Target, a DUF6795 domain-containing protein from Pseudomonadota (possibly a single domain of it): MAKMVMFSAVSGKVLQDGKPVAGAVVEREFRWSWKSETGTDATQTDAQGVFKLPLIERSSFMGSVLPHEPNVRQTILIKHGGKTYKAWMFDKPNYKPEGEIGRPIVMTCRLEKEPTHHGDVFGICELN

Starting design, an 88-residue minibinder: QPLPPASPEEIAAFEATLDPEELRVRRAYLAAAARNPGNFPGIRFSSDEIDILFFPLTKLRRRARRFPGLASSYSELREAYELMRARQ

Backbone model:
Amino acid sequence: MAKMVMFSAVSGKVLQDGKPVAGAVVEREFRWSWKSETGTDATQTDAQGVFKLPLIERSSFMGSVLPHEPNVRQTILIKHGGKTYKAWMFDKPNYKPEGEIGRPIVMTCRLEKEPTHHGDVFGICELN
Amino acid sequence: QPLPPASPEEIAAFEATLDPEELRVRRAYLAAAARNPGNFPGIRFSSDEIDILFFPLTKLRRRARRFPGLASSYSELREAYELMRARQ
């Protein structure tokens, strides 16, 4: 059965004014248009400000063989100090491995930054 | 020269790609734009609504490559989105 990538694995580091931010909550959500499925997961940054989120895949025989327009809405929010920061907003038009930016998602997120466009991704995080 | 307008069929096909929240915010934008022709500063969206607009904008950009009748719709929405972001 063919595997369809909903959200590639993510690794990153959270900083504020050059200092690691420990214990920040990193919340991830995807919305798979074809199945009308929403999924969420979360992690926290460690003492070095580092976080990791696993690969998310789904399987569907009918989704792998029937014509449809691939689409997965992807968001990542960082929560710290009572504030919410936009880390990642992306509309994934494919189910390919590493189909978001063509490489592993490695982010450096500086909480003092305003969100902007990093290629087709909107958020505060620089993409390595 | 003005870009050709999208056909109703092209608009409907594009709107079918949007989830309910995205469609609601897109339609709110269109209604506000219709009330204020040529007066973009009169449109007021919240930060959350501007964030939601990112998704229809992105989808519209992609579809306009395949369906050139959508090019003017994309250009208009892109300009509005960028101005609203700049005012935040």
């Amino acid at each position: 059965m063919a595997k369809m990538v909903m959200f590639s694995a993510v690794s990153g580091k959270v900083l504020q004014d050059g200092k690691p931010v420990a214990g920040a909550v990193v919340e991830r959500e995807f919305r798979w248009s074809w199945k009308s499925e929403t999924g969420t997961d979360a992690t926290q940054t460690d003492a070095q400000g580092v976080f990791k989120l696993p690969l998310i895949e789904r399987s569907s025989f009918m989704g792998s063989v029937l014509p449809h327009e691939p689409n997965v809405r992807q968001t990542i929010l960082i929560k710290h100090g009572g504030k919410t920061y936009k880390a990642w907003m992306f509309d994934k038009p494919n189910y390919k491995p590493e189909g978001e930016i063509g490489r592993p998602i490695v982010m450096t997120c500086r909480l003092e930054k305003e969100p902007t466009h990093h290629g087709d991704v909107f958020g505060i995080c620089e993409l390595n | 020269q003005p870009l050709p307008p999208a056909s109703p069929e092209e608009i409907a096909a594009f709107e079918a790609t949007l989830d309910p929240e995205e469609l609601r915010v897109r339609r709110a934008y269109l209604a506000a734009a219709a009330r204020n022709p040529g007066n973009f500063p009169g449109i007021r969206f919240s930060s959350d609504e501007i964030d939601i607009l990112f998704f229809p904008l992105t989808k519209l950009r992609r579809r306009a490559r395949r369906f050139p009748g959508l090019a003017s719709s994309y250009s208009e929405l892109r300009e509005a989105y960028e101005l609203m972001r700049a005012r935040q």

The site lay across several target strands and their adjoining loops. Nonpolar M89, F90 and F122 were accompanied by basic R31, R73 and K86 and acidic E69, D91 and D120.

Binder helix 3 made most of the contacts. Its F54 and F55 rested on the nonpolar patch, D51 paired with target K86, and R61, R62, R63 and R66 met the target's acidic groups. Binder D19, in a loop, and E21 and E22, in helix 2, paired with target R73. From helix 4, Y81 and R85 lay against target H117 and F122, respectively.

All structures and binding changes here were computed by a model that scored predicted interfaces; none was measured.

## Variant 1: T58->K

T58->K made the modelled interaction much weaker, so the starting sequence remained the working design. Binder T58, in helix 3, had rested against target D91. Lysine might seem a natural partner for aspartate, but the variant could not be placed reliably on the target. One inference is that the long side chain needed more room than this position offered.

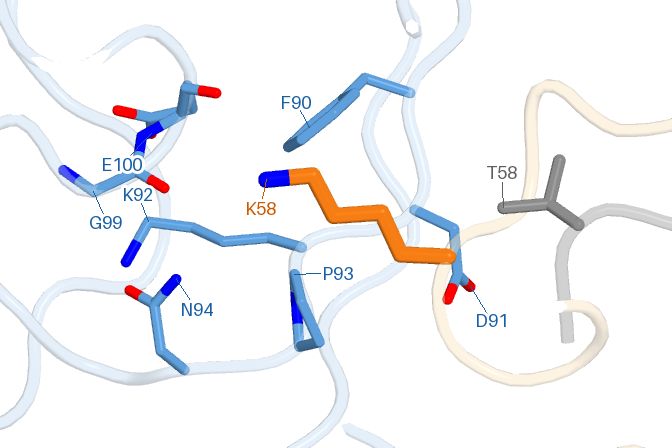
T58->K overlaid on the earlier pose near target F90, D91 and P93, with the old side chain gray, the new one orange and target residues blue. Each close-up shows one of several predicted models, with close polar atoms joined by dashes; the text follows the consensus of the predictions, so the two can differ.

## Variant 2: D51->E/R62->P/R66->K

D51->E/R62->P/R66->K was predicted to destabilize the complex severely and was dropped. These helix 3 residues had formed salt bridges with target K86, D91 and E69, respectively, and the new arrangement was uncertain. Two mutations preserved charge, whereas proline removed it and tends to break helices. That made P62 a plausible cause, though it was not tested alone.

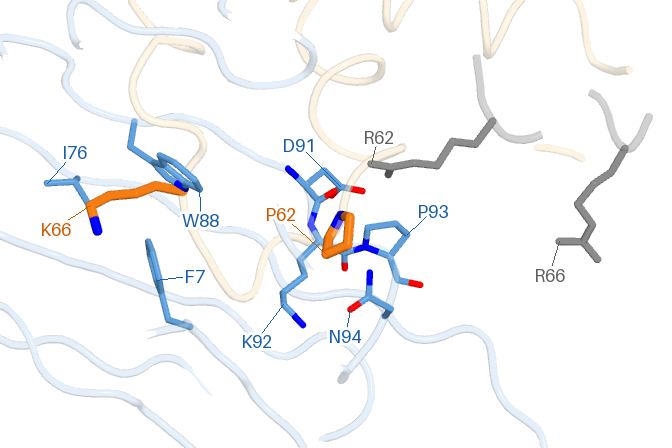
R62->P and R66->K overlaid on the earlier pose, with target D91, K92 and P93.

## Variant 3: R63->V

R63->V underperformed badly in silico, leaving the working design unchanged. Binder R63 had reached from helix 3 to form a salt bridge with target E69. No dependable binding geometry emerged with valine, which may have been too short to reach that loop and is also less suited to a helix.

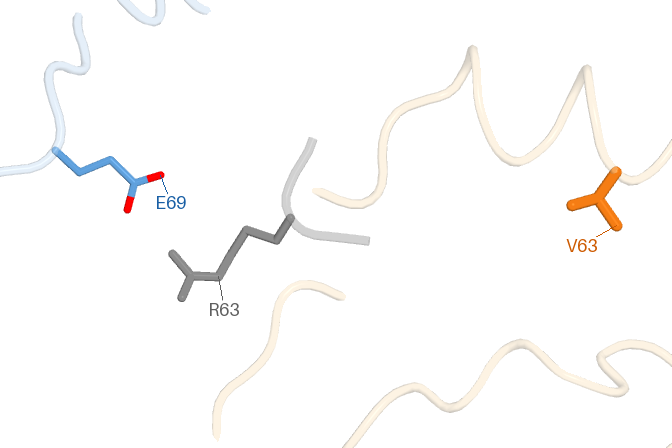
R63->V superimposed on the earlier pose beside target E69.

## Variant 4: S47->W

With S47->W, the modelled interaction became far weaker, and serine was retained. Binder S47, in helix 3, had only grazed target K86. The prediction left the variant's contacts unresolved, but a bulky indole could have crowded this edge of the interface.

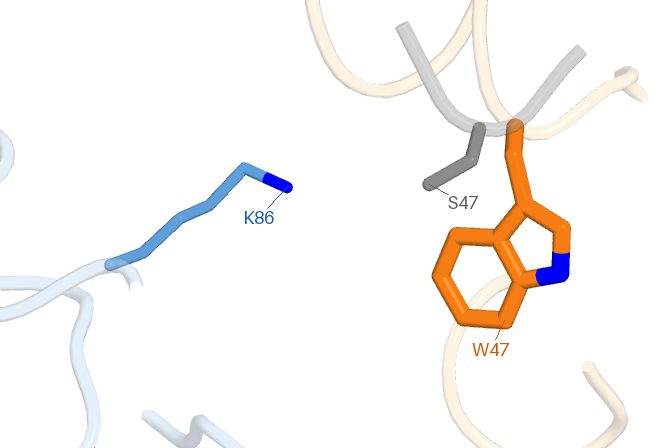
S47->W beside target K86.

## Variant 5: A28->R/F54->W/K59->R

A28->R/F54->W/K59->R was predicted to stabilize the complex and became the working design. In helix 3, F54 had touched target M89, F90, H117 and F122. W54 kept H117 and F122, gave up the other two, and lay against target D120, hydrogen bonding to its backbone. Tryptophan can do this because its ring carries an NH donor that phenylalanine lacks.

Binder K59 had simply touched target D91, whereas R59 formed a salt bridge with it, despite approaching the positively charged target R73. Position 28, in helix 2, made no lasting contact before or after. Either new polar interaction could have helped, but their contributions were not separated.

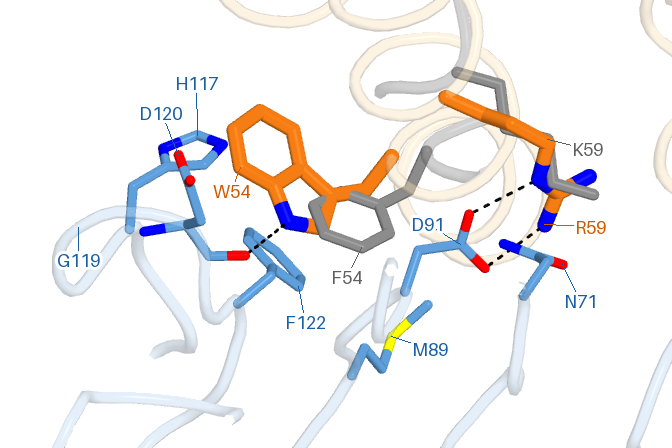
F54->W and K59->R among target M89, D91, H117, D120 and F122.

## Variant 6: R85->K

R85->K left the modelled interaction essentially unchanged and was not adopted. Binder R85, in helix 4, had lain against target F122, while lysine only brushed that ring. The close contact apparently mattered little, at least when a long, positive side chain remained.

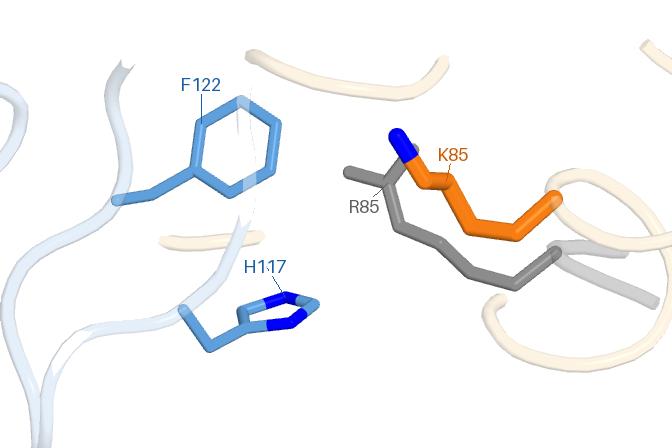
R85->K near target H117 and F122.

## Variant 7: D48->Y/D51->F/R85->I

D48->Y/D51->F/R85->I greatly underperformed the working design in silico and was discarded. D48 and D51, in helix 3, had both paired with target K86. Binder D51 had also touched target M89 and, like binder R85, target F122. Although the new contacts could not be established, the larger nonpolar surface probably failed to make up for removing both acidic partners of that lysine.

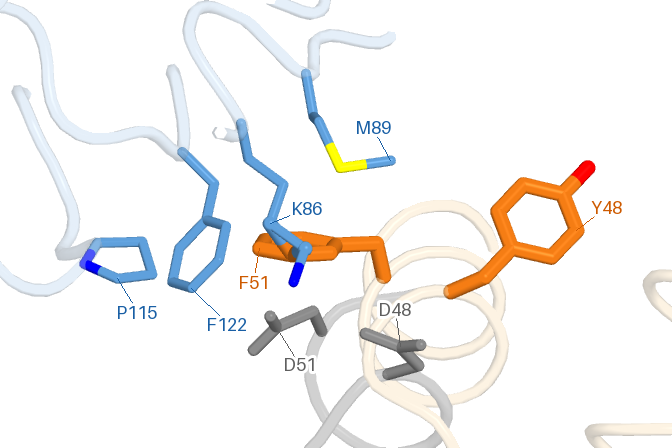
D48->Y and D51->F with target K86, M89 and F122.

## Variant 8: R66->Y/Y81->R/R85->S

For R66->Y/Y81->R/R85->S, the prediction was a strongly destabilized complex, and none of the mutations was kept. Binder R66 had paired with target E69, Y81 had both touched and hydrogen bonded to target H117, and R85 had leaned on target F122. With helices 3 and 4 altered together and no trustworthy placement, the loss could not be traced to one position.

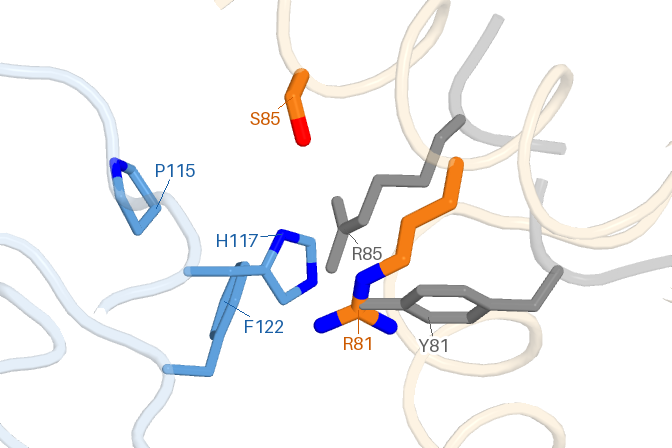
Y81->R and R85->S laid over the earlier pose near target P115, H117 and F122.

## Variant 9: P2->Q/W54->F/E79->F

The modelled interaction weakened sharply with P2->Q/W54->F/E79->F, so the working design stood. Back at binder position 54, phenylalanine contacted target M89, F90 and F122, but lost tryptophan's contacts with H117 and D120, including the backbone hydrogen bond. Binder positions 2, in a loop, and 79, in helix 4, had no persistent target contact in either form. This pointed to W54 as valuable, although indirect effects of the other mutations remained possible.

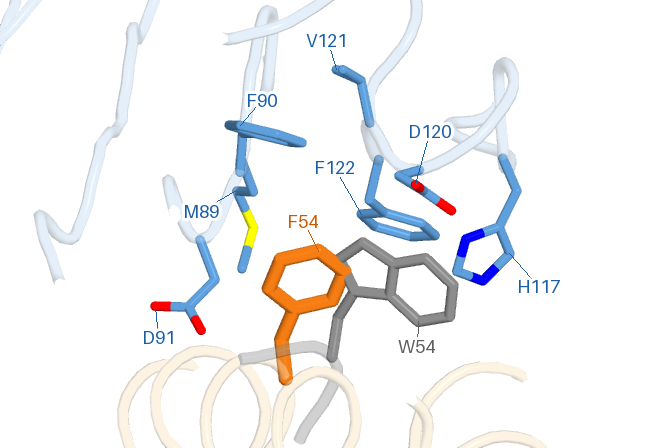
W54->F among target M89, F90, H117, D120 and F122.

## Variant 10: D48->S/F55->R/R59->N

D48->S/F55->R/R59->N underperformed by a wide margin in silico and was set aside. In helix 3, D48 and R59 had formed salt bridges with target K86 and D91, while F55 had nestled among target R73, T75, M89, F90 and D91. The variant's position was unclear. Removing two paired charges and putting arginine near target R73 could each have contributed.

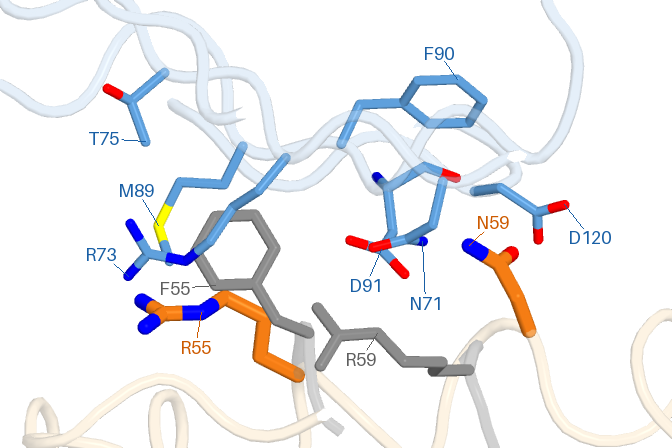
F55->R and R59->N overlaid on the earlier pose with target R73, M89, F90 and D91.

## Variant 11: D48->E

D48->E made the modelled interaction weaker, and aspartate stayed. Both side chains formed a salt bridge from helix 3 to target K86, so the contacts did not explain the difference. Holding the longer, more flexible glutamate in place may have carried a cost.

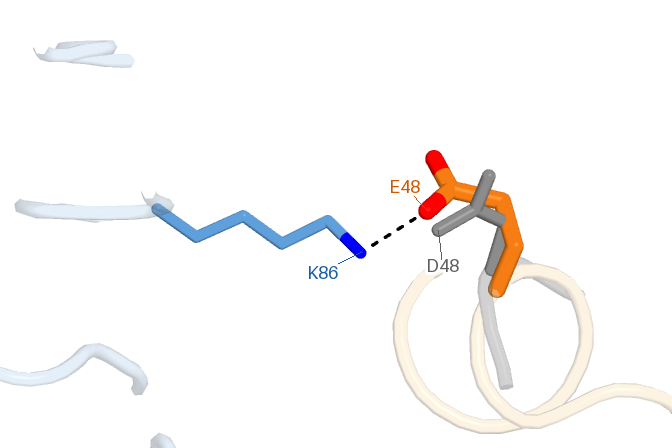
D48->E next to target K86.

## Variant 12: R62->Y

R62->Y outperformed the working design in silico and was carried forward. Binder R62, in helix 3, had touched target P93 and engaged target D91 through a salt bridge and a backbone hydrogen bond. Tyrosine retained only the P93 contact. Elsewhere, binder loop residue F67 settled against target E69, while binder R63 lost its salt bridge to E69 but stayed in contact.

Aromatic rings often sit favorably against proline, and binder R59 still supplied a charged partner for target D91. Better surface fit may therefore have outweighed the lost polar interactions.

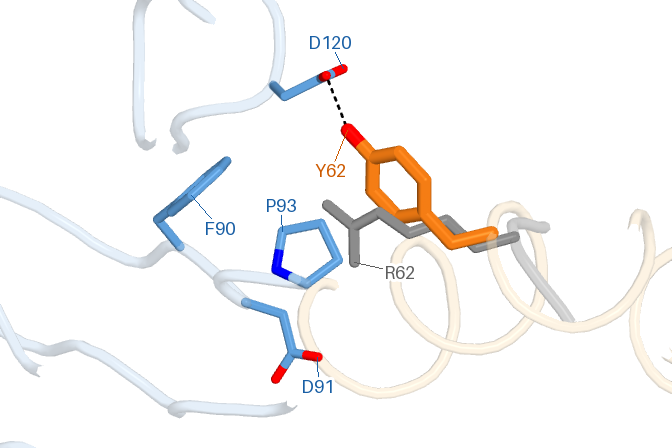
R62->Y with target F90, D91, P93 and D120.

## Variant 13: D19->W/T58->Y/R85->S

D19->W/T58->Y/R85->S was predicted to destabilize the complex greatly and was not kept. Binder loop residue D19 had bridged target R31 and R73, T58 had lightly touched target D91, and R85 had met target F122. No reliable structure of the complex resulted. Losing the acid was one plausible cause, and crowding at position 58, as suggested for variant 1, was another.

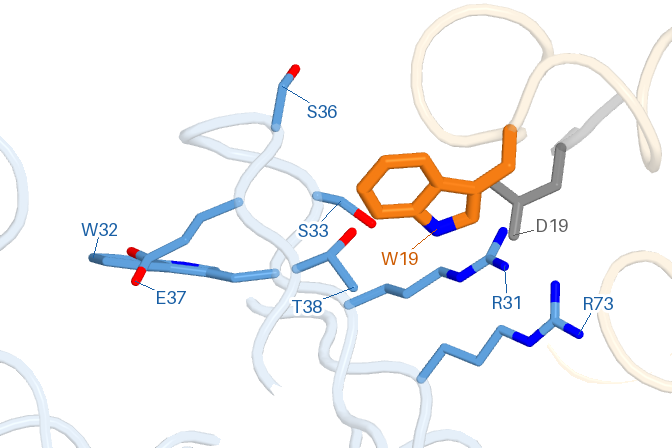
D19->W near target R31, W32 and R73.

## Variant 14: Y81->G

Y81->G gave a much weaker modelled interaction, so tyrosine was retained. From helix 4, Y81 had rested against target H117 and hydrogen bonded to it. The glycine variant could not be positioned with confidence. This single mutation showed that the position mattered in the model, perhaps through those contacts, through support of the helix, or both.

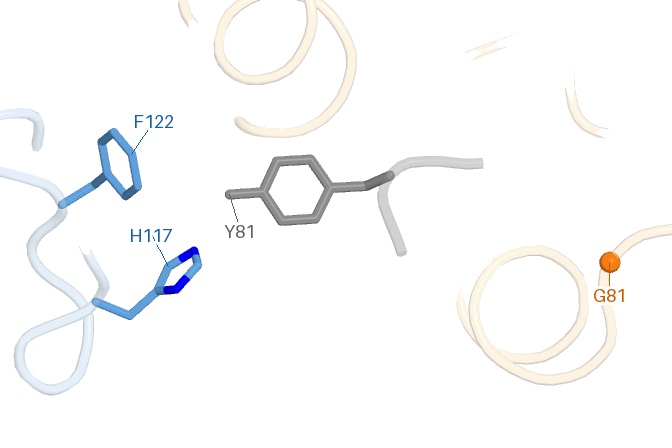
Y81->G superimposed on the earlier pose beside target H117 and F122.

## Variant 15: F55->Y/R63->F/Y81->H

In silico, F55->Y/R63->F/Y81->H underperformed heavily and was dropped. Binder F55 had contacted target R73, M89, F90 and D91, while R63 had touched target E69 and Y81 target H117. The replacements' contacts were uncertain. An added hydroxyl at 55 might have been hard to bury, and histidine at 81 might have lacked reach, but neither effect was separated from the loss of arginine at 63.

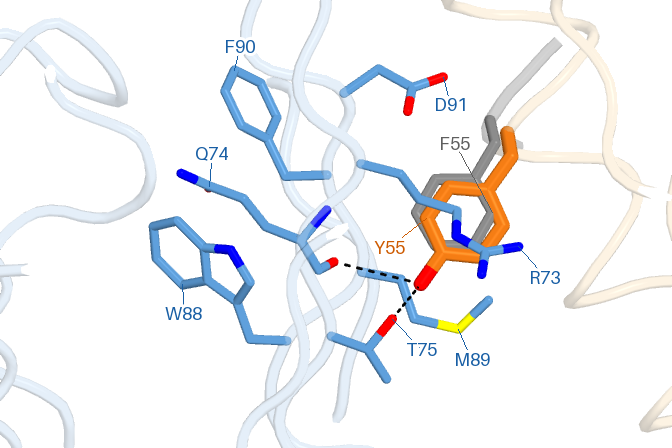
F55->Y among target R73, T75, M89, F90 and D91.

## Variant 16: N36->G/Y62->R/R78->D

N36->G/Y62->R/R78->D weakened the modelled interaction drastically, and the working design was unchanged. Binder Y62 had lain on target P93, whereas N36, in a loop, and R78, in helix 4, had no consistent target partner. The variant found no convincing placement. Since earlier designs had accommodated R62, its return seemed an incomplete explanation, and the other mutations may have disturbed the binder's own structure.

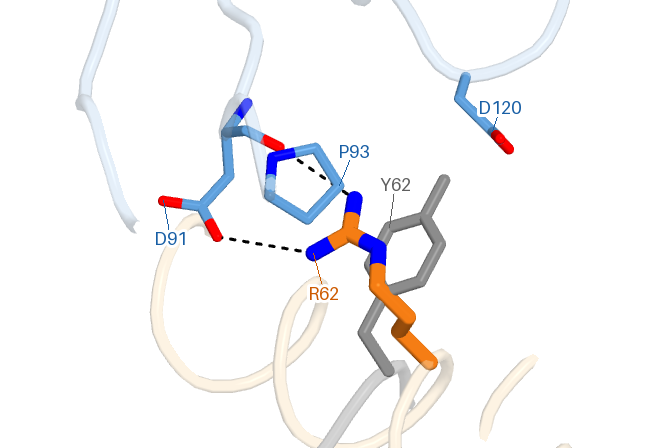
Y62->R near target D91, P93 and D120.

## Variant 17: E22->D/F67->Y/Y81->G

E22->D/F67->Y/Y81->G brought a large predicted destabilization and was discarded. Binder E22, in helix 2, had paired with target R73, F67 had touched target E69, and Y81 had engaged target H117. The new interface was unresolved. Because Y81->G alone had already been very costly, the result said little about the two conservative mutations beside it.

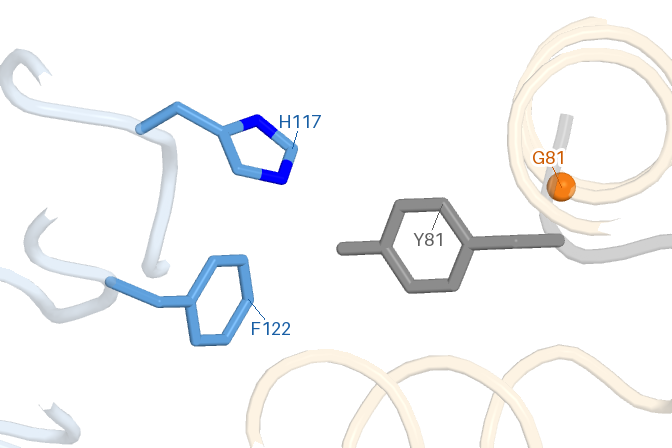
Y81->G laid over the earlier pose with target H117 and F122.

## Variant 18: E21->L/F55->L/R61->D

With E21->L/F55->L/R61->D, the modelled interaction was far weaker, and the mutations were not retained. Binder E21 no longer had a regular target contact, but F55 had covered target M89 and F90, and R61 had paired with target D120. The variant's geometry was too uncertain to interpret. Aspartate at 61 could have repelled target D120, and leucine may have filled the ring's space poorly.

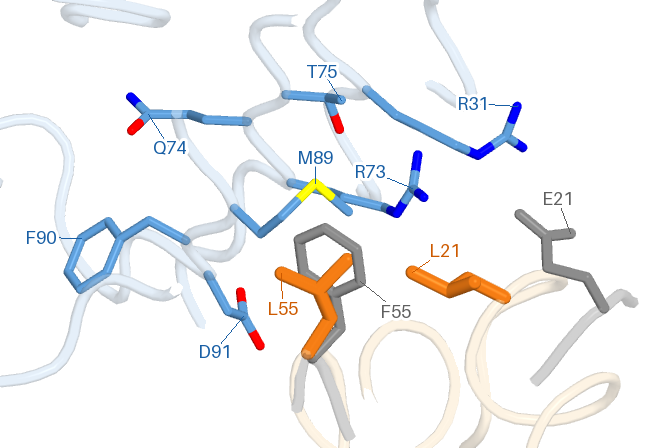
F55->L and E21->L with target R31, R73, M89 and F90.

## The resulting design

The best design was variant 12, which carried A28->R/F54->W/K59->R/R62->Y and far outperformed the starting design in silico. Its interface was predicted with confidence.

Final sequence: QPLPPASPEEIAAFEATLDPEELRVRRRYLAAAARNPGNFPGIRFSSDEIDILWFPLTRLRYRARRFPGLASSYSELREAYELMRARQ

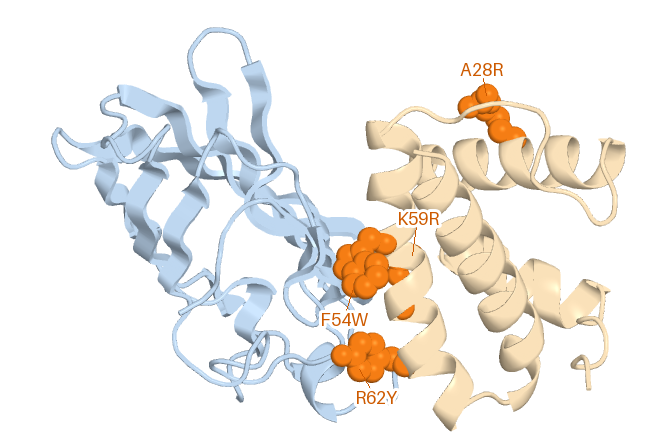
The whole final complex, with the target pale blue, the binder pale orange and the side chains that differ from the start as orange spheres.

## What the target wanted from a binder

The predictions favored aromatic side chains at distinct places on the binder. W54 met target H117 and F122 while hydrogen bonding to the D120 backbone, F55 covered target M89 and F90, Y62 lay on target P93, and Y81 engaged target H117. Single mutations supported Y62 and Y81, whereas the evidence for W54 and F55 came from combined changes.

Around these rings, the favored design matched the target's charges. Binder D19 and E22 faced target R73, with D19 also reaching target R31, and binder D48 and D51 faced target K86. Binder R59, R61 and R66 paired with target D91, D120 and E69, respectively, and binder R63 and F67 also touched E69. Charge alone was not a sufficient guide: aspartate was preferred to glutamate at 48, and tyrosine to a salt-bridging arginine at 62. Position 85 accepted either arginine or lysine.

The predictions argued against large side chains at binder positions 47 and 58, valine at 63 and glycine at 81. Less directly, they also disfavored proline within helix 3 and the removal or reversal of the charges facing target R31, R73, K86 and D120.